User: Which surface of the target does this minibinder cover? The target is a HicB family antitoxin from a type II toxin-antitoxin system in an unclassified Limosilactobacillus.

Target: MTKVKYAALLEHKDGEYQLTFPDVLDASARGETKDDALENAKLALAITLNDMITHYESLPQARSLADLQRRYGGKEIINVEVDLDAY

Starting binder: DEADRRQRRAERILRTMIRILERRGASAESIEELFRVFERFPNEPDFFNVLIRLVAEALREDRRQ

The two are predicted to dock like this:
């Protein structure tokens, strides 16, 4: 069982929700609702991390919520958990 | 060369998406659509997001069956 957590920055722009991951830069996702964007973000995260594992790269370190609030503190931050074994 | 690295990374991502779809029993039609979208790389400005939405939709349709 391989569960990982990374924080995402949530924005609502141009009629869509966008999630970006400050610690996993290639894993951004969008959706019409928060739930759709979250589902897409979990998939994007799983794909990006599986690619890193396949190439023997270390997974990115997840920064604490406190650190991210200091750096990105005008944005909504949510934790996203994904089970890499489910993919 | 940066263009070559981007192409190789895009191909790696596509293979991972196909593996996930195959493990989850997605239809051949869903996998073919993924290839069709991939043929537009690098000319699609929102390429990765388009692929993610296709994979997510394919997984949702499989769940409904």
């Amino acid at each position: 069982m391989t569960k990982v957590k990374y924080a995402a920055l949530l924005e609502h722009k141009d009629g869509e929700y966008q999630l970006t991951f400050p610690d996993v830069l290639d894993a951004s996702a969008r959706g019409e609702t928060k739930d759709d964007a979250l589902e897409n973000a979990k998939l994007a995260l799983a794909i990006t991390l599986n690619d890193m594992i396949t190439h023997y790269e270390s997974l990115p370190q997840a920064r604490s919520l406190a650190d991210l609030q200091r750096r990105y503190g005008g944005k909504e931050i949510i934790n996203v958990e994904v089970d890499l074994d489910a993919y | 060369d940066e263009a070559d690295r981007r192409q190789r990374r895009a191909e790696r991502i596509l293979r991972t998406m196909i593996r996930i779809l195959e493990r989850r029993g997605a239809s051949a039609e869903s996998i073919e659509e993924l290839f069709r979208v991939f043929e537009r790389f690098p000319n699609e400005p929102d390429f990765f997001n388009v692929l993610i939405r296709l994979v997510a939709e394919a997984l949702r349709e499989d769940r409904r069956q």

Advisor: The binder's first and third helices cover a helical face of the target that includes L43, A44, I47 and D51. Around it lie the target's D26, a strand carrying R30, and Y87 at the chain's end. Every structure and binding effect described here is computed, not measured.

User: Each step is compared with the parent sequence, the best design so far. Is it correct to say that I13L+N49Y outperforms it?

Advisor: No, predicted performance is on par, so the parent stays. Binder L13 keeps touching target D51 but loses I47. Y49 trades a hydrogen bond to the target's R30 backbone for one to S28, and lies along S28, A29 and R30. Gains and losses may cancel.

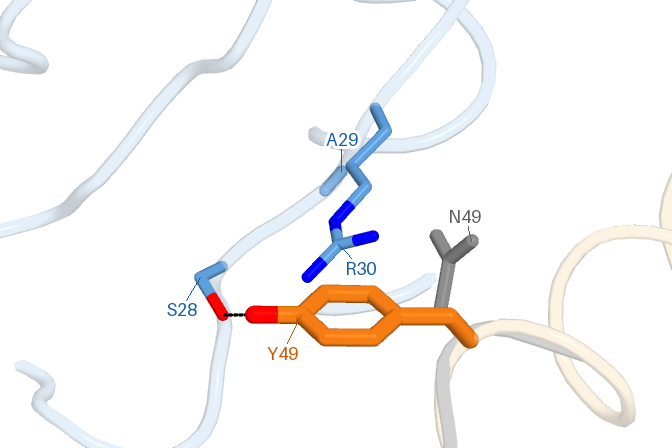
N49Y beside target S28, A29 and R30, with the old side chain gray, the new one orange and target residues blue. Dashes in these pictures mark polar contacts in a single prediction; a bond that most other predictions lack is treated as absent in the text.

User: Relative to the parent sequence, is R12S+D46T+L59M a tighter or a looser binder?

Advisor: Far looser, by prediction, and it is dropped. The variant has no reliable placement on the target. In the parent, binder R12 forms salt bridges with target D51 and E57 and a hydrogen bond with H55, D46 pairs with target R30, and L59 grazes L43. Serine and threonine cannot supply those charges, which may matter.

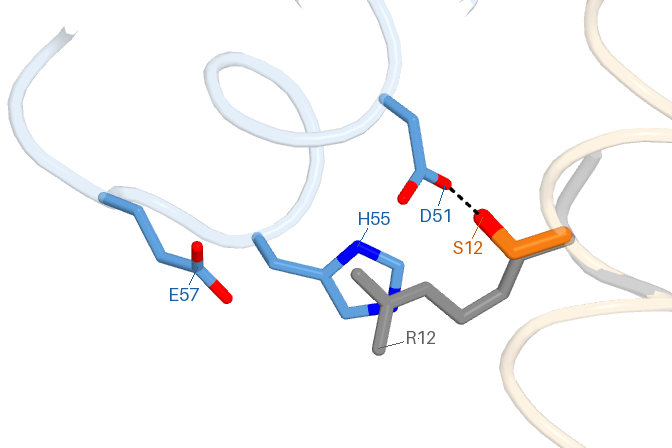
R12S with target D51, H55 and E57.

User: I'm thinking about F48M+R60W. Worth it?

Advisor: Probably not; binding is predicted to fall. Binder F48 rests against target A44, whereas the flexible methionine finds no lasting contact. W60 only brushes target E39, with which the arginine formed a salt bridge. Either loss could be responsible, and the parent stays.

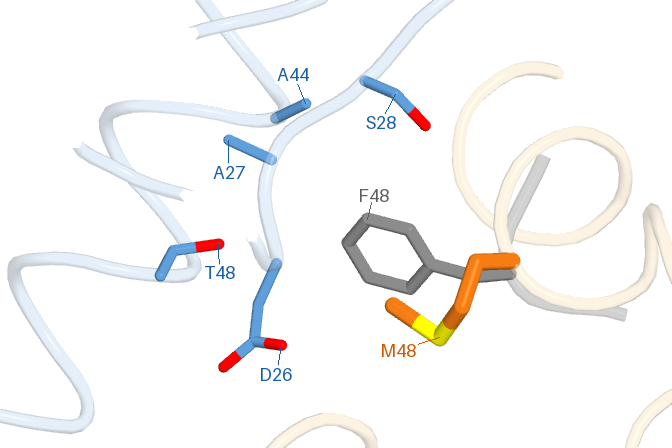
F48M with target D26, A27, S28, A44 and T48.

User: Does R9Y+R23K+I52V outperform the parent sequence?

Advisor: Yes, it is predicted to, and it becomes the new parent. Binder Y9 gives up salt bridges with target D26 and D51, but leans on D26 and hydrogen-bonds to it. K23 keeps the contact with target Y87 and adds hydrogen bonds to the backbone of D85 and Y87. The smaller V52 still meets target N40, L43 and A44, and binder I20 now reaches I47. A closer fit is plausible, though no single mutation can be credited.

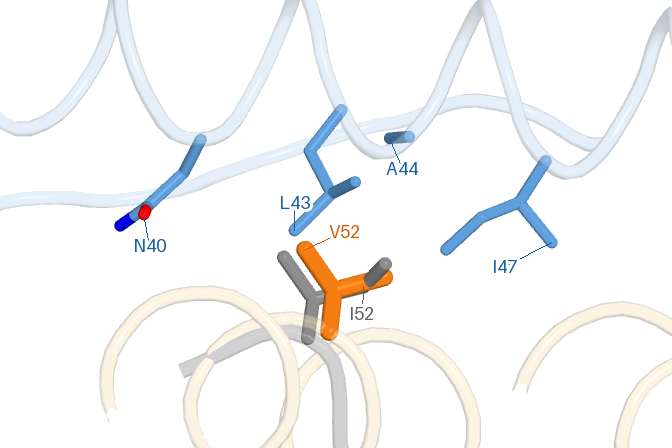
I52V with target N40, L43, A44 and I47.

User: Against this parent, is T16V+R24A+F48Y tighter or looser?

Advisor: Looser in the prediction, so it is set aside. Binder V16 still touches target I47 but exchanges N50 for D51. A24 cannot make the arginine's hydrogen bond to the target's A86 backbone. Y48 stays against target A44 and hydrogen-bonds to its backbone and to T48, while binder Y9 loses its bond to D26. The new polar contacts apparently fail to offset the losses.

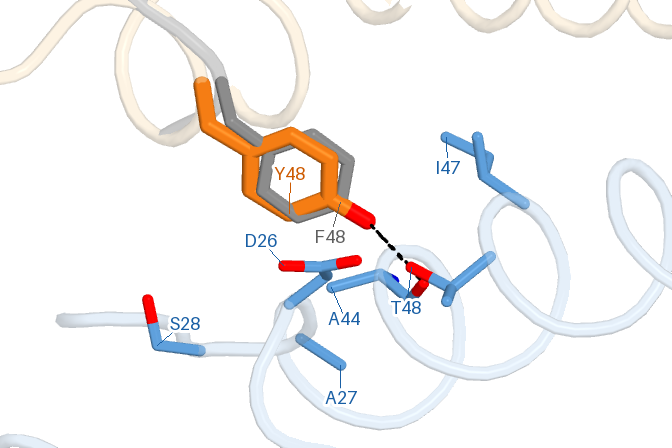
F48Y with target D26, A27, S28, A44, I47 and T48.

User: Would E22R+R60K+R63A be worth making?

Advisor: Not for binding; no change is expected, and the parent stands. Binder position 22 has no steady hold on the target with either charge. K60 preserves the salt bridge with target E39, while A63 gives up the one R63 made, which suggests that R63's is dispensable.

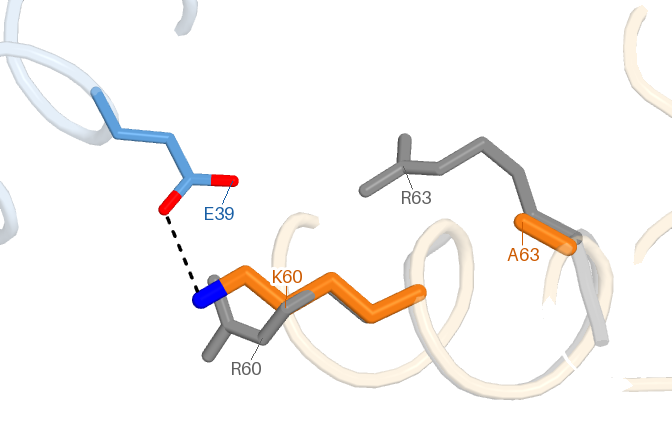
R60K+R63A with target E39.

User: Is it fair to say that F48Q+A56Q beats the parent sequence?

Advisor: No, it underperforms in the prediction and is not kept. Binder Q48 leaves target A44 and only skims D26. Where A56 hardly reached the target, Q56 lies against E39 and L43 and hydrogen-bonds to the E39 backbone. Binder R19 also gains a bond to target T54. Replacing a nonpolar ring with a polar amide may cost more than these additions return.

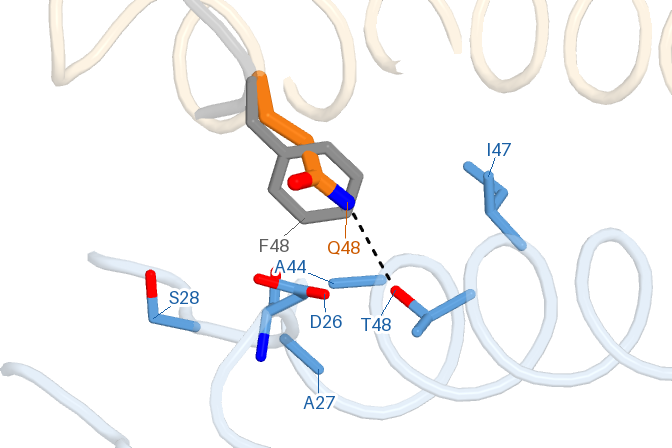
F48Q with target D26, A27, S28, A44, I47 and T48.

User: Does R12N+F48M bind more tightly or more loosely than the parent?

Advisor: More loosely, as modelled, so the parent stays. Short, neutral N12 still touches target H55 but loses the hydrogen bond to it and the salt bridges with D51 and E57. Binder M48 leaves target A44 for glancing contacts with D26, S28 and T48, and Y9 loses its hydrogen bond to D26. Both binder helices seem to lose grip.

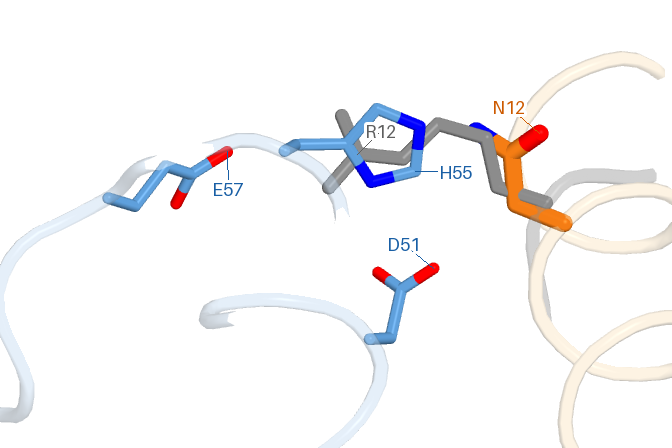
R12N with target D51, H55 and E57.

User: What about R12Y+F48L? Worth it?

Advisor: Probably not; a large drop in binding is predicted, and it is discarded. No dependable bound arrangement emerges, so the new contacts are unknown. Tyrosine lacks the charge that binder R12 offers target D51 and E57, and leucine lacks the flat ring that F48 sets against A44. Bulk and hydrophobicity alone may not suffice.

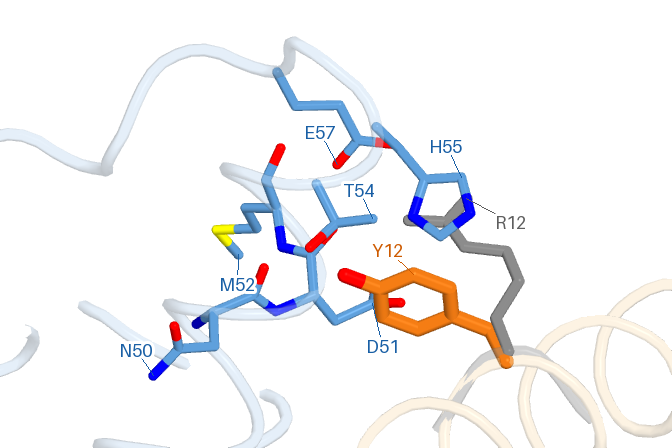
R12Y laid onto the earlier design's pose, with target N50, D51, M52, T54, H55 and E57.

User: Would I13V+M17F+R60P outperform the parent sequence?

Advisor: No, it is predicted to do far worse, and the parent stays. How it would sit on the target is uncertain. In the parent, binder I13 and M17 both meet target I47, I13 also touches D51, and R60 pairs with E39. Valine and phenylalanine reshape the surface facing I47, while proline removes a charge and tends to break helices. Any of these could contribute.

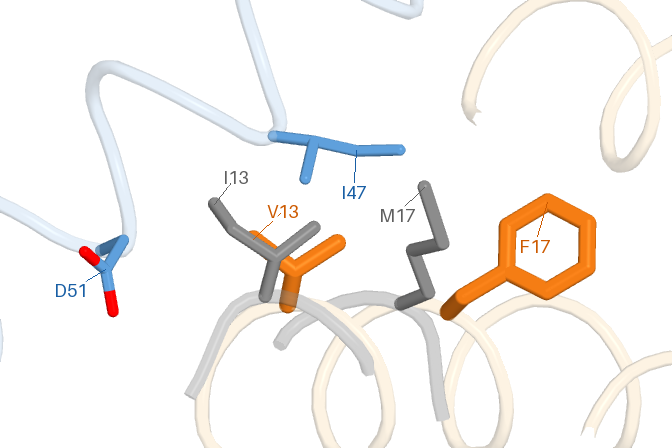
I13V+M17F with target I47 and D51.

User: And is I13L+F48I tighter or looser?

Advisor: Looser, by prediction, so neither mutation is kept. Binder L13 retains the contacts with target I47 and D51, but I48 loses A44 and only grazes D26. Since I13L also appeared in a neutral step, the branched isoleucine at 48 is the likelier cause.

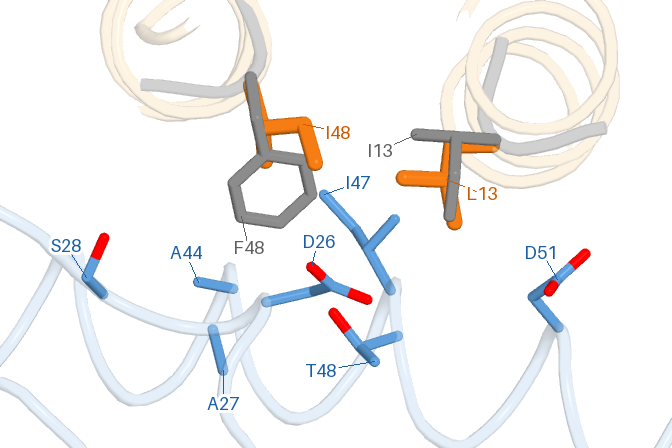
I13L+F48I with target D26, A27, S28, A44, I47, T48 and D51.

User: I'm considering I20F+D46Y+F48N. Is it worthwhile?

Advisor: Probably not; predicted binding falls sharply, and the parent remains. The variant settles into no trustworthy position. Binder I20 ordinarily touches target I47 and Y87, where a larger ring might crowd. Tyrosine at 46 cannot form the salt bridge with target R30, and asparagine at 48 removes the ring against A44. Their effects cannot be separated.

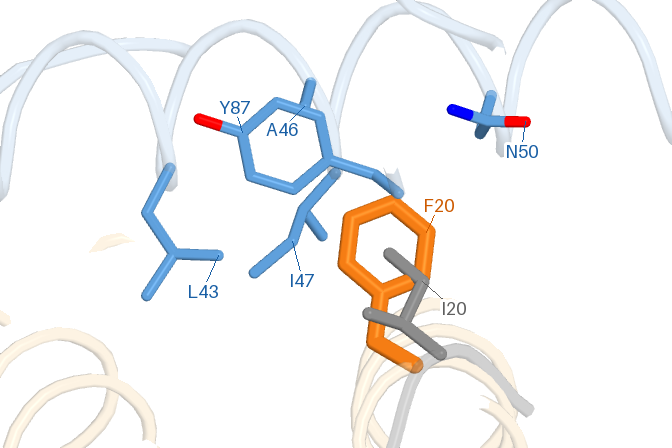
I20F with target L43, A46, I47, N50 and Y87.

User: Is it correct that L59M+R60E outperforms the parent sequence?

Advisor: No, it is expected to underperform and is dropped. Binder M59 reaches target L43 and Y87, where leucine only brushed L43, and R19 gains a hydrogen bond to target T54. But E60 loses the salt bridge with target E39 and shares that residue's negative charge, which may outweigh the extra packing.

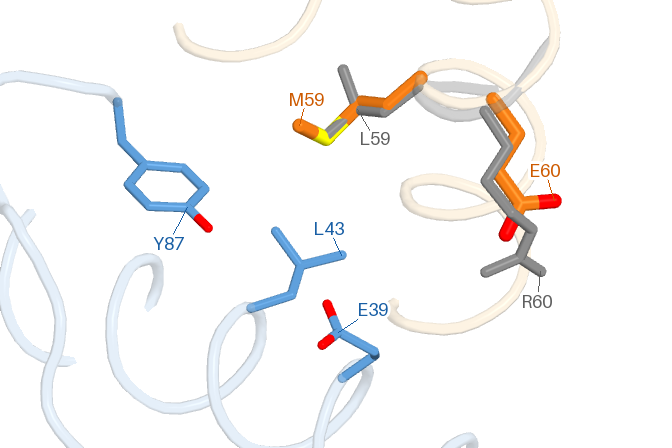
L59M+R60E with target E39, L43 and Y87.

User: Relative to the parent, is T16S+F35R tighter or looser?

Advisor: Tighter, by prediction, and it becomes the parent sequence. Binder T16 touched target I47 and N50; the smaller serine stays against I47 and hydrogen-bonds to its backbone. Binder I20 gains target A46, while V52 loses A44. Shedding a methyl group may let the first helix settle closer. Position 35, in the binder's second helix, has no steady target contact before or after, so contacts cannot explain any share it has.

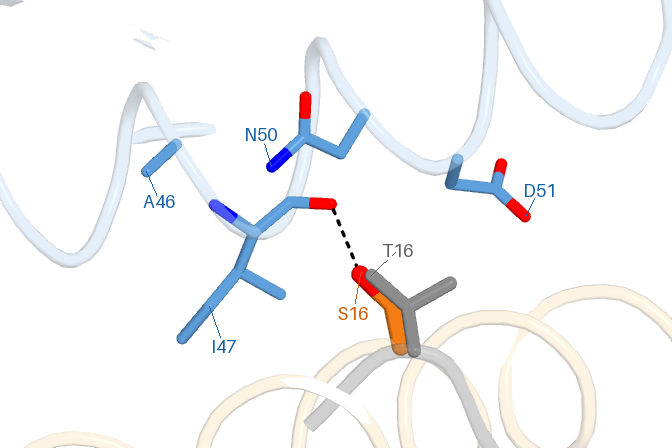
T16S with target A46, I47, N50 and D51.

User: Is D46G+R63K worth trying?

Advisor: Not for binding; predicted affinity is about the same, and the parent stays. Binder G46, in a loop, gives up the salt bridge with target R30, and K63 loses a faint contact with E39. That bridge therefore looks dispensable, so its loss alone probably does not explain the earlier steps containing D46T or D46Y.

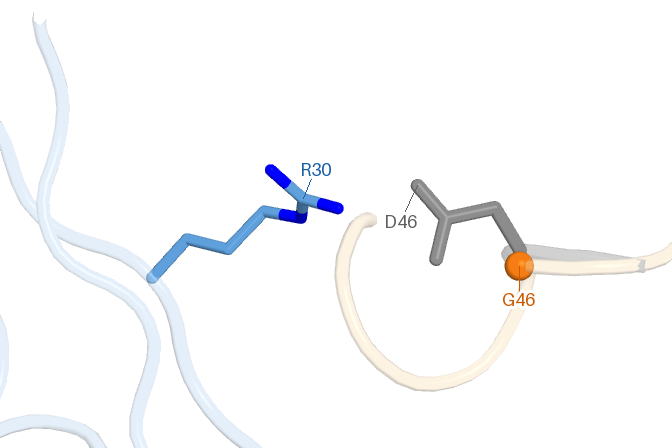
D46G with target R30.

User: Does R53D+E61R outperform the parent sequence?

Advisor: Yes, it is predicted to bind better and is carried forward. Binder R53 paired with target E16, but in the starting design it also sat near the like-charged R30. D53 forms a salt bridge with R30 instead, and binder N49 now rests against R30 too, although R60 loses its bridge to E39. Position 61 has no lasting target contact either way. Matching R30's charge is a plausible explanation, though R53D is not tested alone.

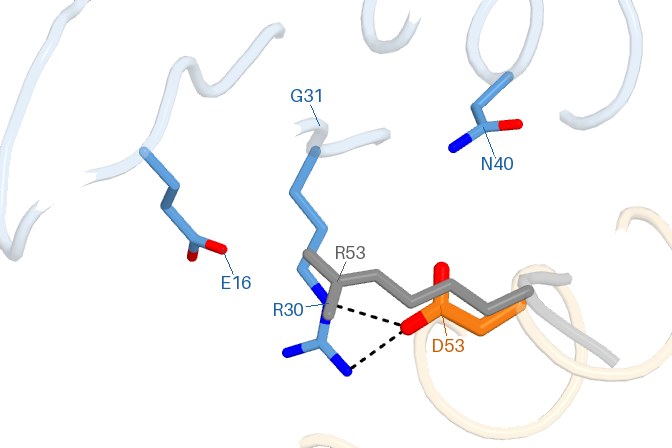
R53D with target E16, R30, G31 and N40.

User: Which design is best overall, and what does this target want from a binder?

Advisor: The best carries R9Y+T16S+R23K+F35R+I52V+R53D+E61R. It is predicted to bind far better than the starting design, with a confidently modelled interface.

Final binder: DEADRRQRYAERILRSMIRILEKRGASAESIEELRRVFERFPNEPDFFNVLVDLVAEALRRDRRQ

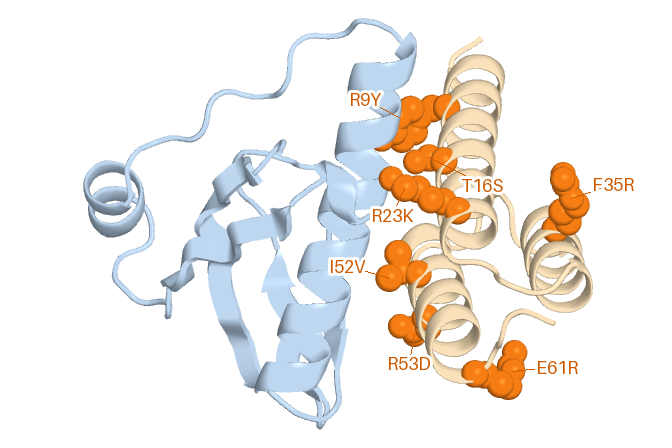
The final complex, with the target pale blue, the binder pale orange and side chains that differ from the start as orange spheres.

The predictions favor a nonpolar center, with binder I13, M17 and I20 around target I47, V52 and V55 against L43, and F48 against A27 and A44. They favor a small hydrogen-bonding serine at binder position 16, beside the I47 backbone. Around the rim, they favor binder R12 facing target D51 and E57, D53 facing R30, Y9 at D26, N49 at S28, and K23 and R24 bonding to the backbone of the target's last residues. Binder positions 22 and 63 look tolerant, and 46 accepts glycine.

They argue against replacing binder R12 or F48, since every variant doing so fares worse. Aromatic rings at binder 17 or 20, and tryptophan, proline or glutamate at 60, also appear only in variants predicted to be weaker. Because the mutations always come in groups, each of these preferences is an inference.